Scientist: What surface of this MarR family transcriptional regulator does the nanobody cover?

Target: MIKLKRVYLDAEEEDGFRILVDRLWPRGISKEKAHLDLWLKEIAPSNEARKAFDHVPERFASFAKKYQQELSFEEEKTRAVSELTQLMKEHPVITFVYGAKNEHQNHAVVLKEFIEKEVYK

Starting nanobody: QWQLVESGGGLVQAGGSLRLSCTASGFTFSNAVMGWYRQTAGNEREWVAFITIDGSPNYADSVEGRFTISRDNAKNTVYLQMNSLKPEDTAVYYCAARISLRFDFSGLFYWGQGTPVTVSS

Here is the predicted structure of the unmutated complex.
Amino acid sequence: MIKLKRVYLDAEEEDGFRILVDRLWPRGISKEKAHLDLWLKEIAPSNEARKAFDHVPERFASFAKKYQQELSFEEEKTRAVSELTQLMKEHPVITFVYGAKNEHQNHAVVLKEFIEKEVYK
Amino acid sequence: QWQLVESGGGLVQAGGSLRLSCTASGFTFSNAVMGWYRQTAGNEREWVAFITIDGSPNYADSVEGRFTISRDNAKNTVYLQMNSLKPEDTAVYYCAARISLRFDFSGLFYWGQGTPVTVSS
Repeated sequence: MIKLKRVYLDAEEEDGFRILVDRLWPRGISKEKAHLDLWLKEIAPSNEARKAFDHVPERFASFAKKYQQELSFEEEKTRAVSELTQLMKEHPVITFVYGAKNEHQNHAVVLKEFIEKEVYK
Repeated sequence: QWQLVESGGGLVQAGGSLRLSCTASGFTFSNAVMGWYRQTAGNEREWVAFITIDGSPNYADSVEGRFTISRDNAKNTVYLQMNSLKPEDTAVYYCAARISLRFDFSGLFYWGQGTPVTVSS
């Protein structure tokens, strides 16, 4: 089971294994408060994809396509996805932790959908 | 031994069309996400399109509406139909394959040797 949670919300036991999926450390939160089990920055979108998106809602569809191809065909990301899938065998619940304010239009949503489509379908 | 062999490249006038083919062997083609990339001298490979194991296509913005990716699992072949070609489409085109994570968690993917496409003005 894959859950999504903003890093600024309190960690809960139900979160299971907590993975930060941002490339950069989120502003204003310490490692102690974040309660992360792993920072998997290699799975985050490229700087090119992030800058092109720049949180503009109209650009999200193009961003999602770009990020999905990165997850499929970039060596850094395919290795990170492989590591993530091993962790999914070991942990019944994994939470993707992210900093983005828009909970519906962010890379963690795209990553969750990618993994679920690739692993469970 | 895994192999991806591209064909169909060549010289074409702007506004023309080409159809690239990529025939695969050495792995279960129907389990692979297939993609096309292109590269000009001195630059990194640029994503063009990919097609999932269930046949869902995805395109880079620069080619959407002009290029069509398709697959024929019976022939172990992925195609790229390129219409309304522009001089900026000139590149070496590479086929790529990644086995769906449902079947292989290694993170490995495969590239062809490329087929050159030249679009004259």

Colleague: A mostly helical one. Numbering each chain sequentially, nanobody V33, Y37, F50 and A96 surround target F73, framework D61 and E64 pair with target K65, and CDR3 reaches target T78, S82 and E118. All structures and outcomes here are computed predictions, unverified by measurement.

Scientist: Is A97V+G107Y expected to keep, gain or lose binding?

Colleague: Likely to lose it, so the start remains the current lead. In CDR3, A97 grazes target F73, and the G107 backbone hydrogen-bonds to target T78. The variant has no reliable placement; added bulk may crowd the loop, but neither mutation can be blamed alone.

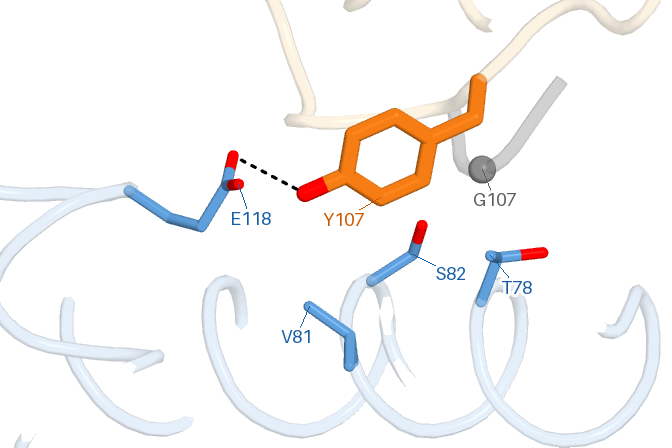
G107Y beside target T78, V81, S82 and E118, with the old residue gray, the new orange and the target's blue. In every panel, a dashed line is a polar contact in that particular model; the text counts only contacts that most of the models share.

Scientist: Good or bad for binding: F109V?

Colleague: Very good, by prediction, and it becomes the current lead. This CDR3 phenylalanine lies against target F73, E74, E75 and T78, and valine keeps all but E74. The smaller side chain may fit more comfortably, though the contacts alone don't explain so large a gain.

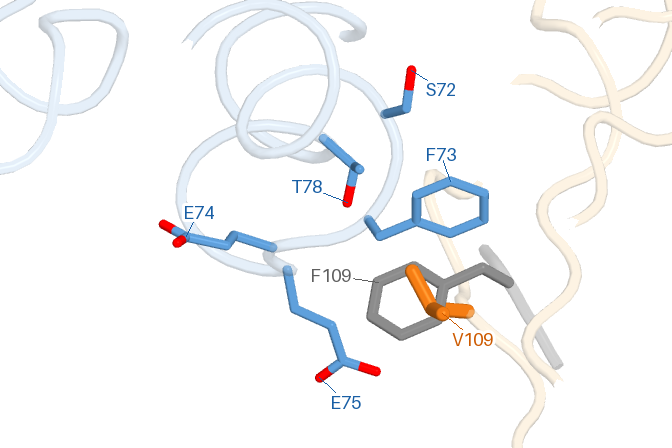
F109V beside target F73, E74, E75 and T78.

Scientist: If R98K were the only difference from the current lead, would binding remain the same?

Colleague: No, it is predicted to decrease. CDR3's R98 hydrogen-bonds to target S72 and forms a salt bridge with target E118. Lysine still touches the surface but loses those bonds, suggesting that charge cannot substitute for arginine's reach and branched hydrogen-bonding tip.

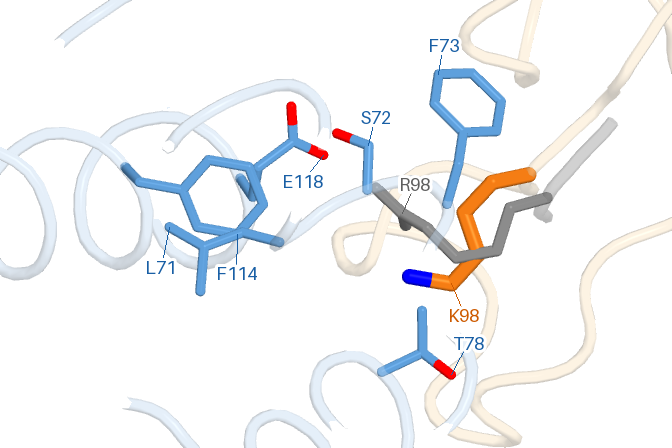
R98K among target S72, F73, T78 and E118.

Scientist: I only have budget for variants that improve binding. Does A96M+R98F qualify?

Colleague: It doesn't; predicted binding falls sharply, and no dependable complex emerges. Phenylalanine cannot reproduce R98's polar bonds to target S72 and E118, while methionine may crowd target F73 where the small A96 sits. Either could be responsible.

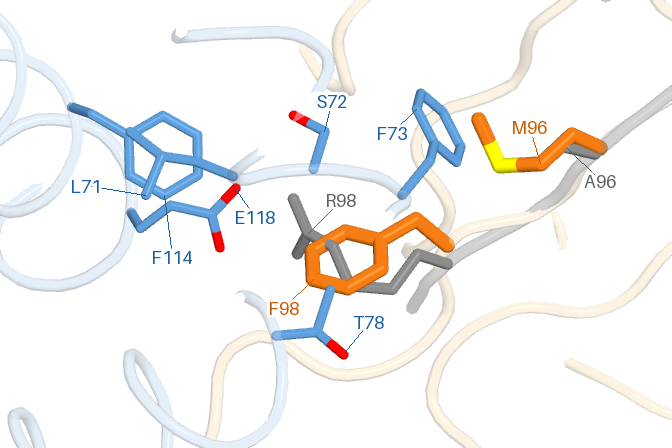
A96M+R98F laid onto the earlier design's pose, near target S72, F73 and E118.

Scientist: What is the expected affinity change for R102K+V109M?

Colleague: A large decrease. CDR3's R102 hydrogen-bonds to the backbone of target K121, and V109 rests against target F73, E75 and T78. The variant's own contacts are uncertain. Lysine may miss that bond, or methionine may be too long for a spot that suits valine.

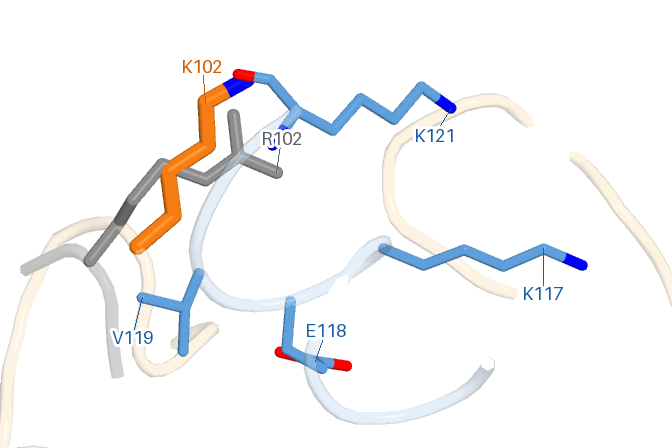
R102K near target K117, E118, V119 and K121.

Scientist: Should S100R keep, gain or lose binding?

Colleague: Likely to keep it, so the current lead stands. This CDR3 serine hydrogen-bonds to target E118. Arginine instead lies along that glutamate and bonds to the target backbone at K117 and K121, apparently an even trade.

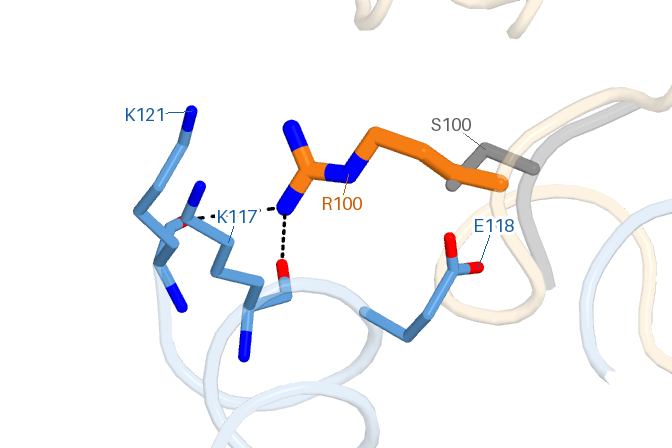
S100R with target K117, E118 and K121.

Scientist: Is Y59W good or bad for binding?

Colleague: Neither, as modelled, and it isn't retained. This CDR2 position hydrogen-bonds to target K65 through its backbone, which tryptophan preserves. Nanobody E64 loses its salt bridge to the same lysine, without an evident net cost.

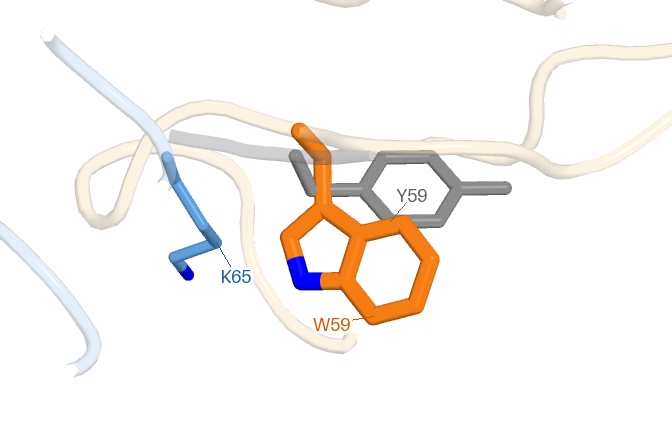
Y59W beside target K65.

Scientist: With F105P as the only difference, would binding stay the same?

Colleague: No, it is predicted to increase, and P105 joins V109 in the current lead. This CDR3 position gives up contact with target K89 but keeps its backbone hydrogen bond to target S82. Proline restricts backbone motion, so it may hold the loop in a suitable shape.

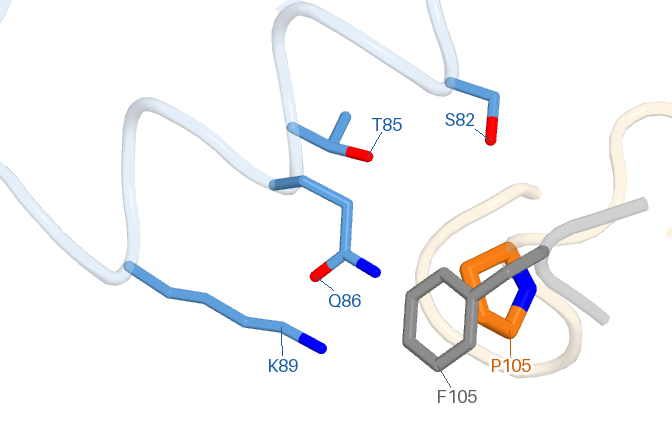
F105P near target S82, T85, Q86 and K89.

Scientist: Does F50M+Y59R earn a place in my budget?

Colleague: It doesn't; predicted binding is flat. In CDR2, methionine keeps phenylalanine's contacts with target Q69 and F73 and exchanges Q68 for S72, while R59 preserves the backbone bond to target K65. Nanobody N58 gains contact with target K65 and a hydrogen bond to Q68, perhaps compensating for the missing ring.

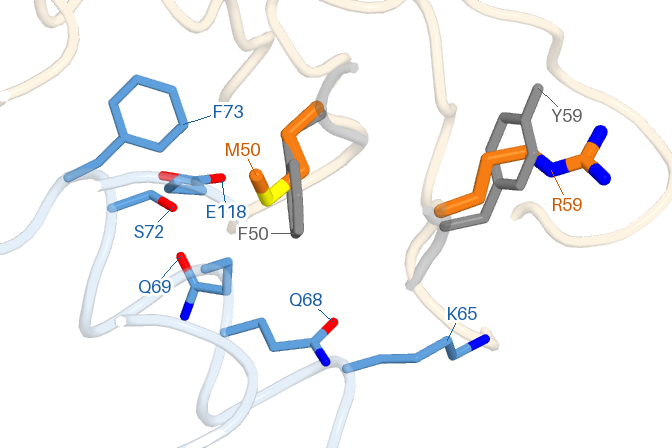
F50M+Y59R with target K65, Q68, Q69, S72 and F73.

Scientist: What affinity change is expected for Y59T?

Colleague: None to speak of, so tyrosine stays. Threonine makes the same backbone bond to target K65 as tyrosine, tryptophan and arginine, which suggests that the side chain matters little here.

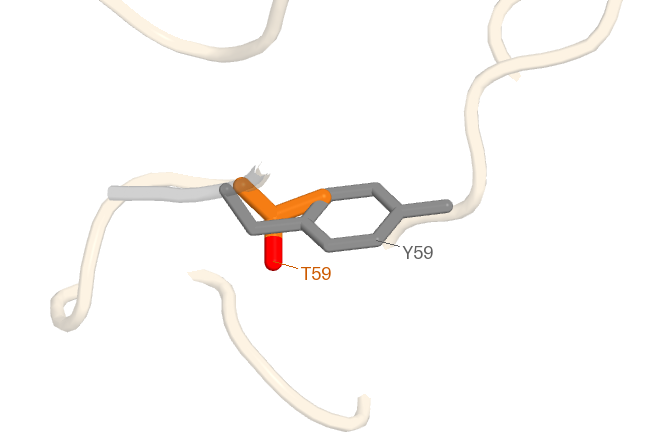
Y59T, with no target residue close enough to be drawn.

Scientist: Would F50N+R98Y keep, gain or lose binding?

Colleague: Likely to lose a great deal, with no trustworthy bound arrangement. Asparagine offers less nonpolar surface than F50 to target Q68, Q69 and F73, and tyrosine cannot replace R98's salt bridge to target E118. Their effects can't be separated, though the loss fits the earlier replacements of R98.

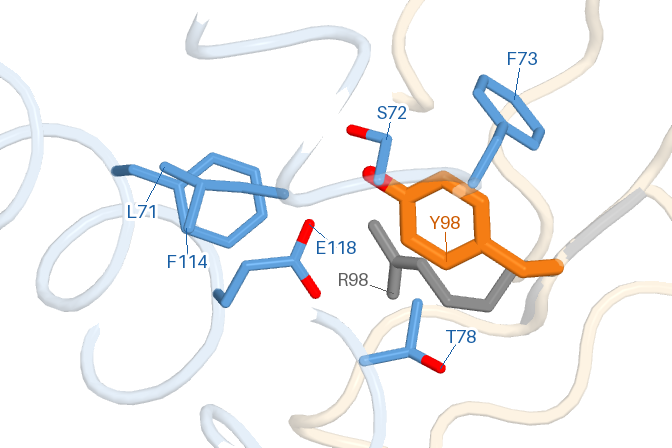
R98Y laid onto the earlier design's pose, near target S72, T78 and E118.

Scientist: Good or bad for binding: A32S+L101F?

Colleague: Good, in the prediction, and both enter the current lead. CDR3's L101 touches target V81; phenylalanine also reaches target T78, F114 and E118, keeping the backbone bond to E118. CDR1 position 32 makes no lasting target contact before or after. The ring plausibly fills a partly hydrophobic patch better, but no variant isolates it.

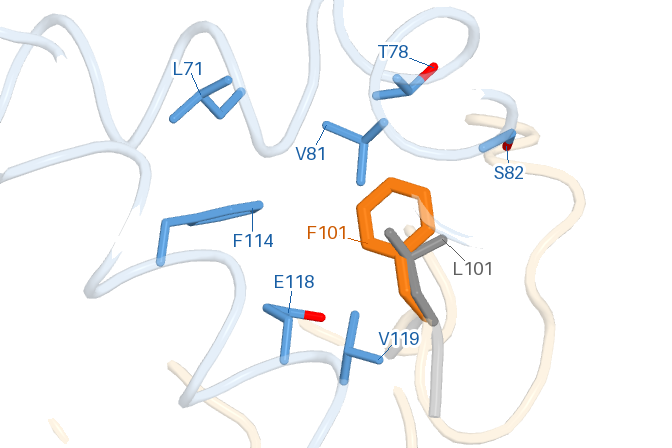
L101F among target T78, V81, F114 and E118.

Scientist: If only R102Y changed, would binding remain the same?

Colleague: Yes, it is expected to, and arginine stays. Tyrosine loses the hydrogen bond to target K121 but lies against target V119, Y120 and K121. The bond between its backbone and that of target E118 survives, which may help explain the tolerance.

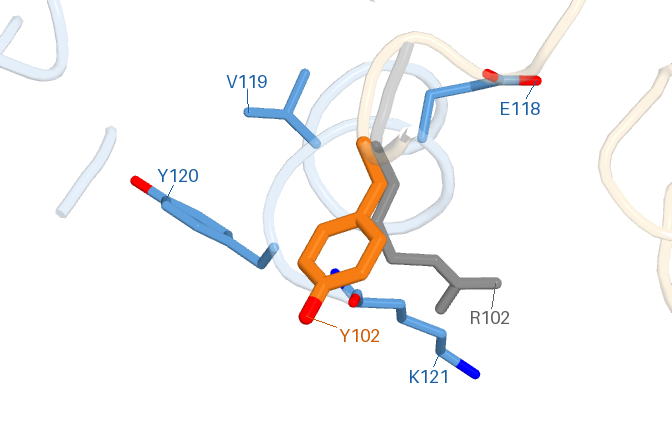
R102Y beside target E118, V119, Y120 and K121.

Scientist: Does V33L+S100D qualify as an improvement worth paying for?

Colleague: It doesn't; predicted binding goes down. CDR1's V33 sits against target F73, whereas leucine only brushes it and S72. Aspartate replaces S100's hydrogen bond to target E118 with a nearby like charge. Nanobody R98 also loses its salt bridge, and F101's packing shifts from target E118 to V119. Repulsion is a plausible cause, though leucine may contribute.

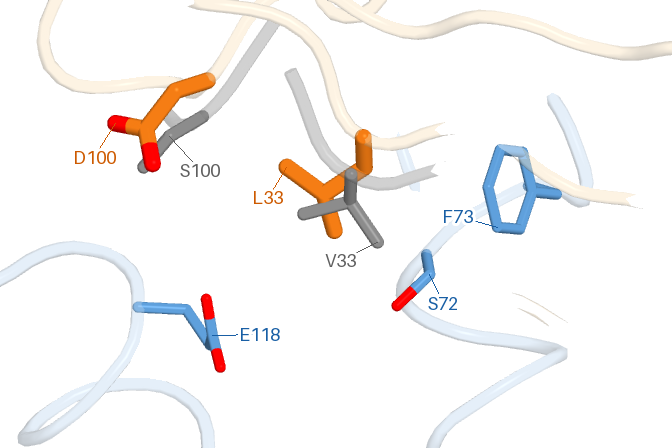
V33L+S100D with target S72, F73 and E118.

Scientist: What is the expected affinity change for S30R?

Colleague: Essentially none, so it isn't carried forward. Neither serine nor arginine engages the target consistently from this CDR1 position, which probably explains the indifference.

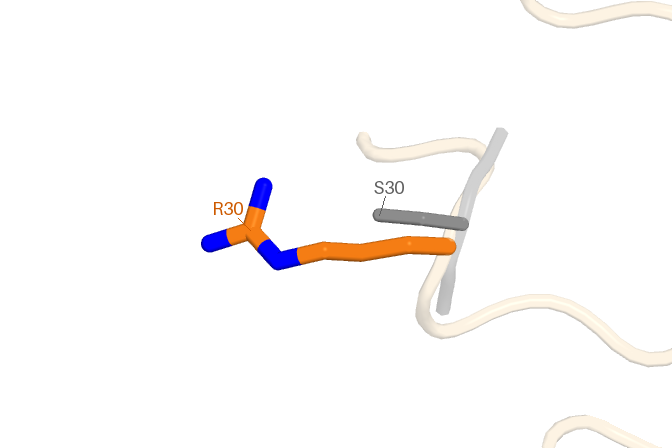
S30R, with no target residue near enough to appear.

Scientist: Which design ranks highest overall?

Colleague: The one carrying A32S+L101F+F105P+V109 in place of the original phenylalanine, that is, A32S+L101F+F105P+F109V. It is predicted to bind far better than the start, with a confidently modelled interface.

Its sequence: QWQLVESGGGLVQAGGSLRLSCTASGFTFSNSVMGWYRQTAGNEREWVAFITIDGSPNYADSVEGRFTISRDNAKNTVYLQMNSLKPEDTAVYYCAARISFRFDPSGLVYWGQGTPVTVSS

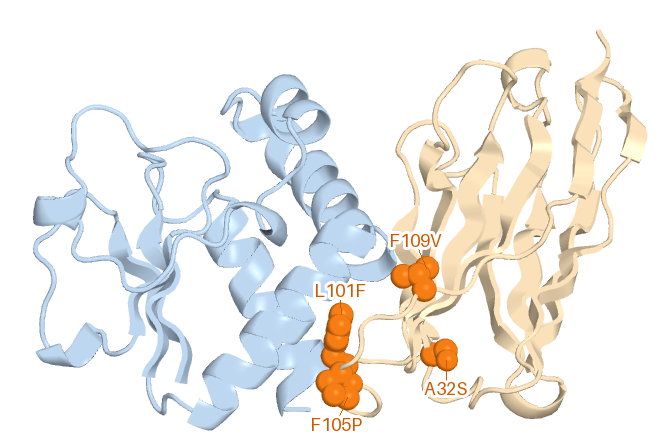
The whole final complex, target pale blue and nanobody pale orange, with side chains that differ from the start as orange spheres.

Scientist: So what does this target want from a binder?

Colleague: The predictions favor surrounding target F73 with nanobody V33, Y37, F50, A96 and a compact valine at 109. They favor arginine at 98 to link target S72 and E118, and proline at 105 beside target S82. An aromatic ring at 101 appears to suit target V81 and F114, although that evidence includes A32S. Framework W47, D61 and E64 meet target K65 in the modelled complex.

Nanobody positions 59 and 102, which bond through their backbones, tolerate some variety, as does position 30. The predictions argue against replacing R98 and, less certainly because the mutations come in pairs, against negative charge near target E118 or extra bulk at nanobody positions 33, 96, 97 and 107.